Researcher: How does a binder grip a surface where acidic side chains crowd around greasy methionines, next to a glycine loop that offers little but backbone? That is the problem at this site on the bacterial nucleoid-associated protein SBA6_160035.

Target sequence: MKIPGNMQQMQQMMRQAQQMQEKLQQEIAQIKVEASAGGGMVTVKMDGQKNLLSVKIDPEVAGDVEMLQDMIVAACNEAVKKVEEETHAKMGGMLGGMGLPPGLF

Starting nanobody: QVQLVESGGGLVQAGGSLRLSCAASGSTFRIYAYGWYRQAPGKQRDFLAVISRRGSTYYADSVKGRFTISRDNAKNTAYLQMNSLKVEDTAVYYCAAKERGPGDWSYWGQGTQVTVSS

Backbone model:
């Protein structure tokens, strides 16, 4: 036997893991989320790489800078949470389609 | 810790008015904003209005012109004056309060039922 069967299985598993990581990165790049705080007083948009794409502030409440600062932080943190949830869901879907257990990443 | 108790709900005919109250108790020196929300059965909780410590207000489009939020800092109470009520305004109404610091609404009341009959 010129090539051991366990060596081929390991090489195939490593290739599958690399292909899965590349596909996951592509799907993460397409993620877009929106989050709000204060009932829409502050709305932010964020991409899957956690870049903040926009911040919208209702001008009728802009005169309360301290509260707005807190709401901006809250909206951004919620957007990060949504990105992480969507990334986790894509990872679970990709792992399930390949027959791998969740949590390898 | 702050507790919020809503009152003033009840049954009202379409076209009528109600005033809701949200009484805050406990340490209230950190409350920067009050908000009002409502939740109809089977639906998500909807934002209605907010009033900041300095009196700035913001309203959802669905209630602008009909509802007025106000606050009385001496009584630690926020109000929602609801005019020209419609059957679709039927819901449980919740008060929320925002304290200083990072985060969204820090405190929520248990709600008061408003029912608008045709």
């Amino acid at each position: 036997m010129k090539i051991p069967g366990n060596m081929q299985q390991m090489q195939q598993m490593m290739r599958q893991a690399q292909q899965m990581q590349e596909k996951l990165q592509q799907e993460i790049a397409q993620i877009k989320v929106e989050a709000s705080a204060g009932g829409g007083m502050v709305t932010v948009k964020m991409d899957g790489q956690k870049n903040l794409l926009s911040v919208k502030i209702d001008p009728e409440v802009a005169g309360d800078v301290e509260m707005l600062q807190d709401m901006i932080v809250a909206a951004c943190n919620e957007a990060v949470k949504k990105v992480e949830e969507e990334t986790h869901a894509k990872m679970g879907g990709m792992l399930g389609g390949m027959g791998l257990p969740p949590g390898l990443f | 810790q702050v507790q919020l108790v809503e009152s003033g709900g009840g049954l009202v005919q379409a076209g009528g008015s109600l005033r809701l109250s949200c009484a805050a108790s406990g340490s209230t020196f950190r409350i920067y904003a009050y908000g009002w929300y409502r939740q109809a059965p089977g639906k998500q909780r909807d934002f209605l209005a907010v009033i900041s410590r300095r009196g700035s207000t913001y309203y959802a489009d669905s209630v602008k012109g009909r509802f007025t939020i106000s606050r009385d800092n001496a009584k630690n109470t926020a109000y929602l004056q609801m005019n020209s009520l419609k059957v679709e305004d039927t819901a449980v109404y919740y008060c929320a309060a925002k304290e200083r610091g990072p985060g969204d609404w820090s405190y929520w009341g248990q709600g008061t039922q408003v029912t608008v009959s045709s």

Modeller: All structures and binding changes here are computed, and none is confirmed by measurement. Numbering is sequential along each chain, with no antibody scheme. Swaps are always in the binder, and the parent sequence means the best design so far.

Researcher: The starting design has no reliable pose, so there are no old contacts to describe. What does R54K/P102R do, in the binding loops CDR2 and CDR3?

Modeller: Predicted binding is stronger, and this becomes the parent sequence. A pose emerges, with K54 grazing target G63 and D64, and R102 grazing target D70 and V73. Added positive charge plausibly suits this acidic surface, but such faint contacts explain little.

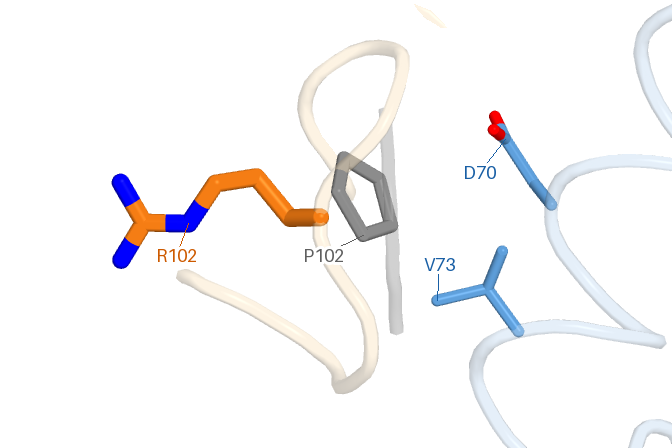
P102R near target D70 and V73, with the old side chain gray, the new one orange and target residues blue. Throughout, dashed lines are the polar contacts of just the one model drawn; the description keeps to bonds found in a majority of the models.

Researcher: Binder S52, in CDR2, hydrogen-bonds to target D64 and rests against M67. What about S52H?

Modeller: A large predicted loss, so serine stays. No dependable pose remains. In this arrangement, the ring may not fit where the small hydroxyl does.

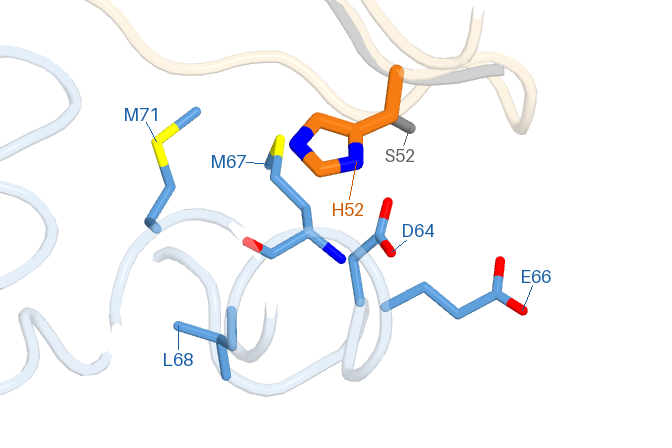
S52H overlaid on the parent pose, beside target D64, E66 and M67.

Researcher: And Y32F/K98M? Y32, in CDR1, lies against target E66, M67 and D70, hydrogen-bonding to the M67 backbone. K98, in CDR3, contacts target D70 and M71.

Modeller: The pair brings a predicted gain and is carried forward. The pose shifts: F32 meets target D70 and M71, and M98 meets target A37 and M71. Binder K54 and R100 gain salt bridges to target E66 and D70 respectively, and binder D104 reaches target A37. Less polar side chains probably suit the methionine, though neither swap can take the credit alone.

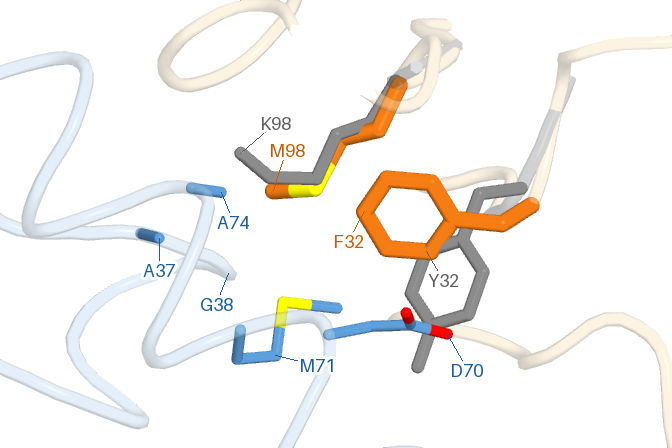
Y32F/K98M in the new pose, near target A37, D70 and M71.

Researcher: R102 now brushes target A74 and N77. D104, also in CDR3, nestles against target A37 and E78, with hydrogen bonds to the G38 backbone and from its own backbone to E78. What does R102D/D104S give?

Modeller: Weaker predicted binding, so the pair is dropped. Neither new residue holds a steady contact, and in the shifted pose binder F32 loses target M71 and binder M98 loses target A37. Charge repulsion at 102 or lost hydrogen bonds at 104 could be responsible.

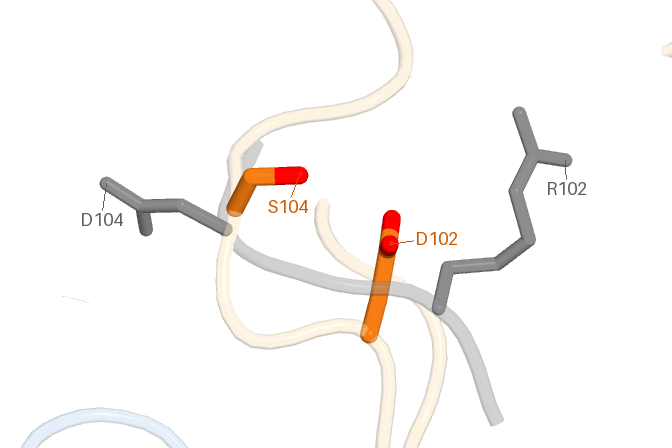
R102D/D104S, with no target residue near enough to draw.

Researcher: Consider F32Y/Y58H. F32 sits on target D70 and M71. Binder Y58, in CDR2, covers target M41, D58 and V61, hydrogen-bonding to that aspartate.

Modeller: Predicted binding is much weaker, and neither swap is kept. Y32 returns to target M67, while H58 keeps target M41 and D58 but loses V61 and the hydrogen bond. Binder M98 and D104 also let go of target A37, and D104 of G38. Histidine may lack tyrosine's reach.

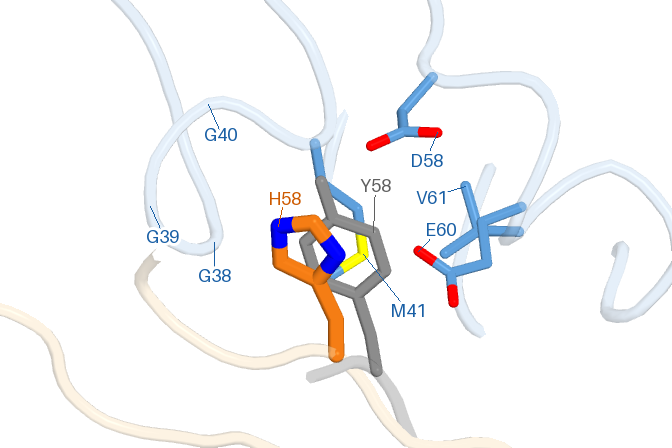
Y58H near target M41, D58 and V61.

Researcher: How does R102T/D104W fare, replacing the light touch on target A74 and N77 and the contacts with target A37, G38 and E78?

Modeller: It is set aside with a large predicted loss. The model cannot place the binder reliably. Tryptophan may be too bulky beside the glycine loop, but the threonine could also contribute.

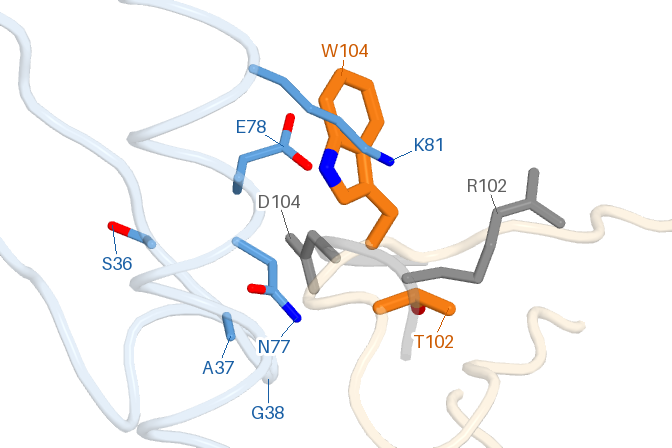
R102T/D104W overlaid on the parent pose, near target A37, G38, N77 and E78.

Researcher: What about F32Y/R102P, changing the ring on target D70 and M71 and the arginine skimming A74 and N77?

Modeller: Much weaker predicted binding leaves the parent sequence unchanged. No credible pose is found. Both swaps restore starting residues, and the added hydroxyl or a stiffer CDR3 might unsettle the fit.

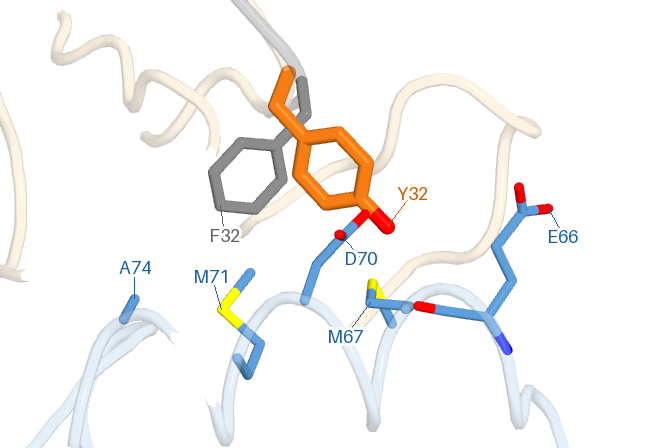
F32Y overlaid on the parent pose, near target M67, D70 and M71.

Researcher: Take Y58N/G103T. Binder Y58 spans target M41, D58 and V61, while G103, in CDR3, just reaches target A74, N77 and E78.

Modeller: The predicted loss is large, and the pair is discarded. The pose becomes uncertain. Asparagine gives up the aromatic surface and threonine restricts a flexible loop position, so either could matter.

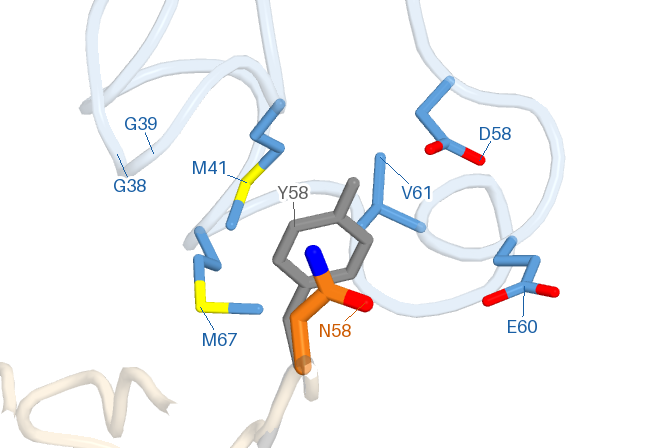
Y58N overlaid on the parent pose, facing target M41, D58 and V61.

Researcher: S56, in CDR2, touches and hydrogen-bonds to target D64, and R100, in CDR3, pairs with target D70. What follows from S56P/R100Q?

Modeller: Predicted binding is far weaker, so both originals stay. There is no trustworthy pose. Proline cannot donate a hydrogen bond and glutamine cannot form a salt bridge, so two links to the acidic surface probably go at once.

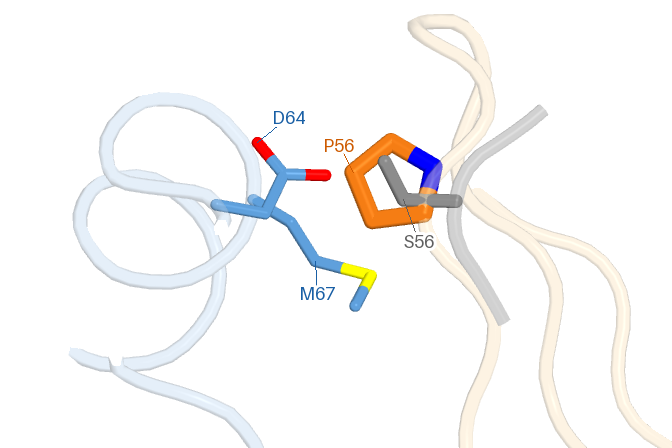
S56P overlaid on the parent pose, beside target D64 and M67.

Researcher: And F32Y/K54R? F32 contacts target D70 and M71, and K54 lies along target E66 in a salt bridge.

Modeller: This gives a large predicted loss and is not retained. No convincing pose forms. Arginine preserves the charge, which points toward its shape or the tyrosine hydroxyl, without separating them.

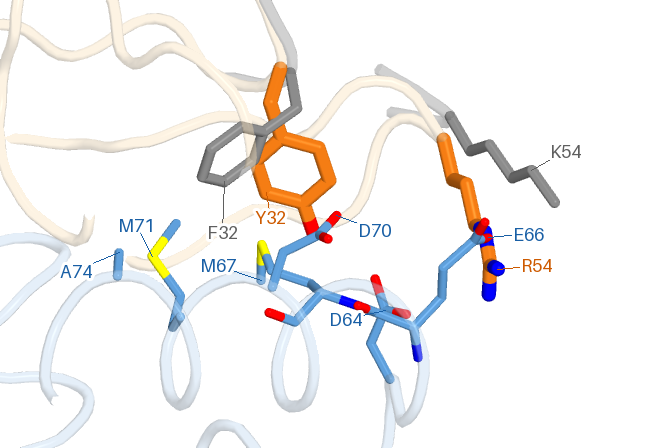
F32Y/K54R overlaid on the parent pose, near target E66, D70 and M71.

Researcher: In CDR3, G101 grazes target N77, and D104 holds target A37, G38 and E78. What does G101H/D104Y do?

Modeller: Predicted binding is weaker, and the parent sequence stands. H101 only skims target D70, and Y104 target A74. Binder F32, K54 and M98 lose their respective links to target M71, E66 and A37. The larger rings may displace the loop.

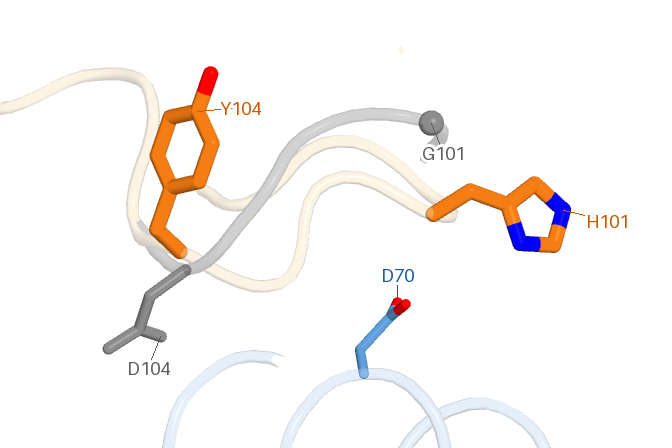
G101H/D104Y in the new pose, with target D70.

Researcher: What about R102Y alone, given arginine's marginal contact with target A74 and N77?

Modeller: A predicted loss, so arginine remains. Y102 brushes only target N77, and binder M98 leaves target A37. The contacts explain little, but arginine may help through overall charge or loop shape.

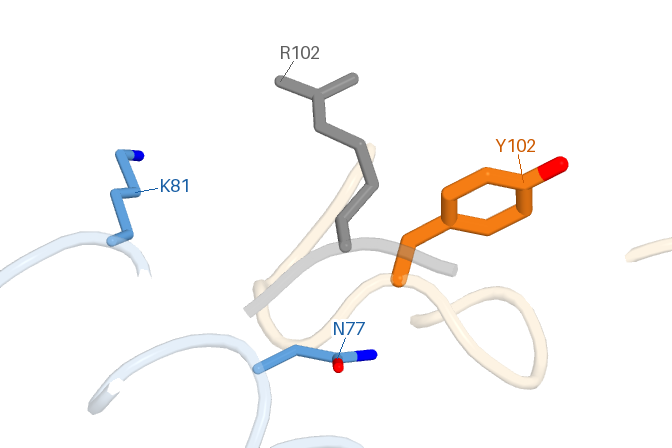
R102Y near target N77 and K81.

Researcher: How does S56H compare, where serine touches and hydrogen-bonds to target D64?

Modeller: Predicted binding is much weaker, and the swap is dropped. H56 keeps both interactions, but the pose shifts. Binder F32 slides from target M71 to E66 and M67, while binder M98 and D104 lose target A37. The bulkier ring seems to preserve its local bond at the expense of the wider fit.

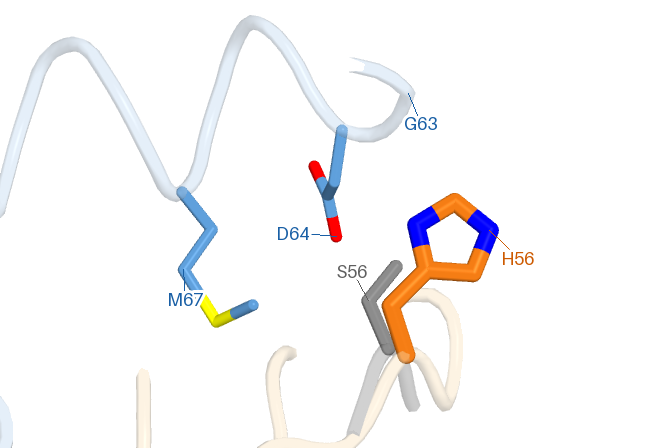
S56H beside target G63, D64 and M67.

Researcher: And Y58N by itself, replacing the tyrosine that covers target M41 and V61 and bonds to target D58?

Modeller: The result is a large predicted loss, so tyrosine stays. No reliable pose survives, even without G103T. Asparagine probably cannot both cover the hydrophobic patch and reach the aspartate.

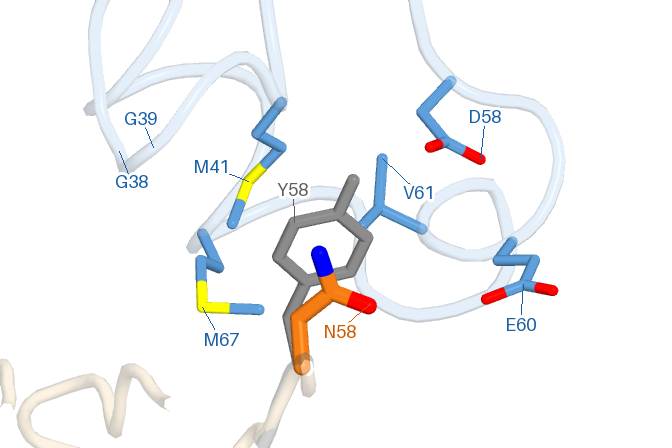
Y58N overlaid on the parent pose, near target M41, D58, E60 and V61.

Researcher: In the current parent sequence, S52 contacts only target M67. What does S52H do here?

Modeller: Predicted binding is much stronger, making this the new parent sequence. H52 lies against target E66, M67 and D70 and hydrogen-bonds to D70. The same swap gave a large predicted loss before Y32F/K98M. With that pair, serine has no bond to target D64 to surrender, and the shifted pose apparently accommodates the ring.

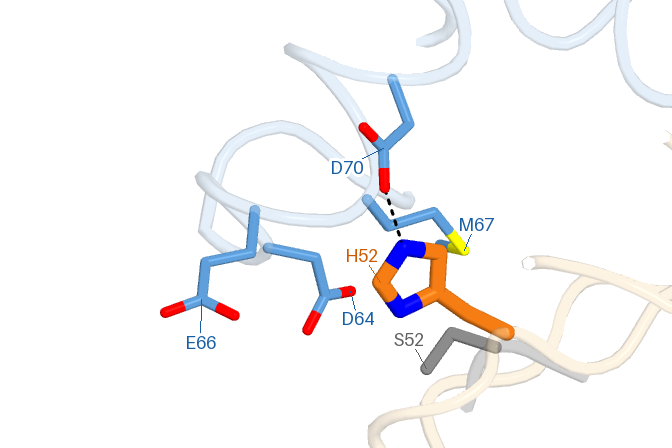
S52H among target D64, E66, M67 and D70.

Researcher: What about H52I/D104K? H52 has those contacts with target E66, M67 and D70, and D104 still holds target A37, G38 and E78.

Modeller: A large predicted loss rules the pair out. The binder has no dependable placement. Isoleucine cannot reproduce histidine's hydrogen bond, and lysine may suit the glycine loop's backbone poorly, even with a glutamate nearby.

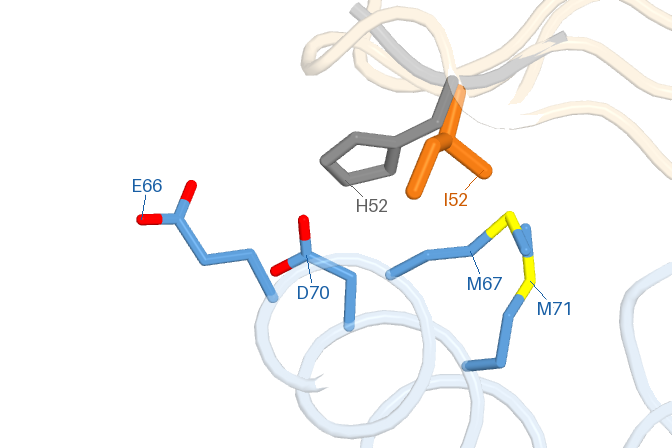
H52I overlaid on the parent pose, near target E66, M67 and D70.

Researcher: Which design comes out best overall?

Modeller: The one carrying Y32F/S52H/R54K/K98M/P102R. Its predicted binding is much stronger than the start's, with moderate confidence in the interface.

Its sequence: QVQLVESGGGLVQAGGSLRLSCAASGSTFRIFAYGWYRQAPGKQRDFLAVIHRKGSTYYADSVKGRFTISRDNAKNTAYLQMNSLKVEDTAVYYCAAMERGRGDWSYWGQGTQVTVSS

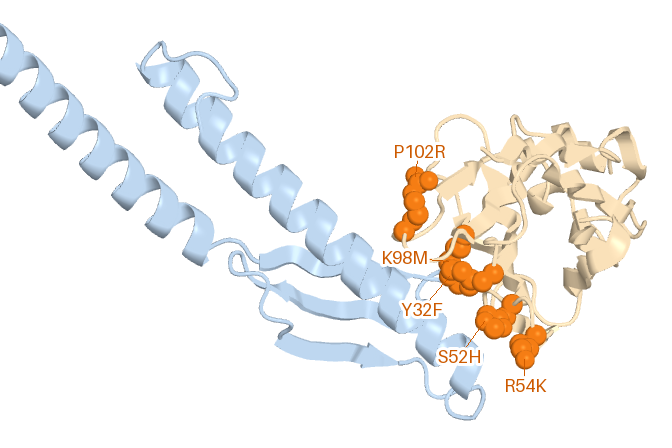
The whole complex, with the target pale blue, the binder pale orange and the changed side chains as orange spheres.

Researcher: What does this target want from a binder?

Modeller: The predictions favor positive charges placed against its acids: binder K54 at target E66, R100 at target D70, and framework K64 at target E60. They favor hydrophobic contact too, with binder F32 and M98 on target M71, and framework F47 on target G38 and G39.

In CDR2, they favor a small hydrogen-bond donor at 56 for target D64, and tyrosine at 58 to cover target M41 and V61 while bonding to target D58. Histidine at 52 links target M67 and D70, but helps only with F32/M98 present. In CDR3, they favor arginine at 102, whose backbone bonds to target N77, and aspartate at 104 beside the glycine loop, although 104 is never varied alone.

The predictions argue against bulk at 56, smaller residues at 58, and tyrosine at 102. Tyrosine at 32 and large residues at 104 also look unfavorable, on the less certain evidence of paired swaps.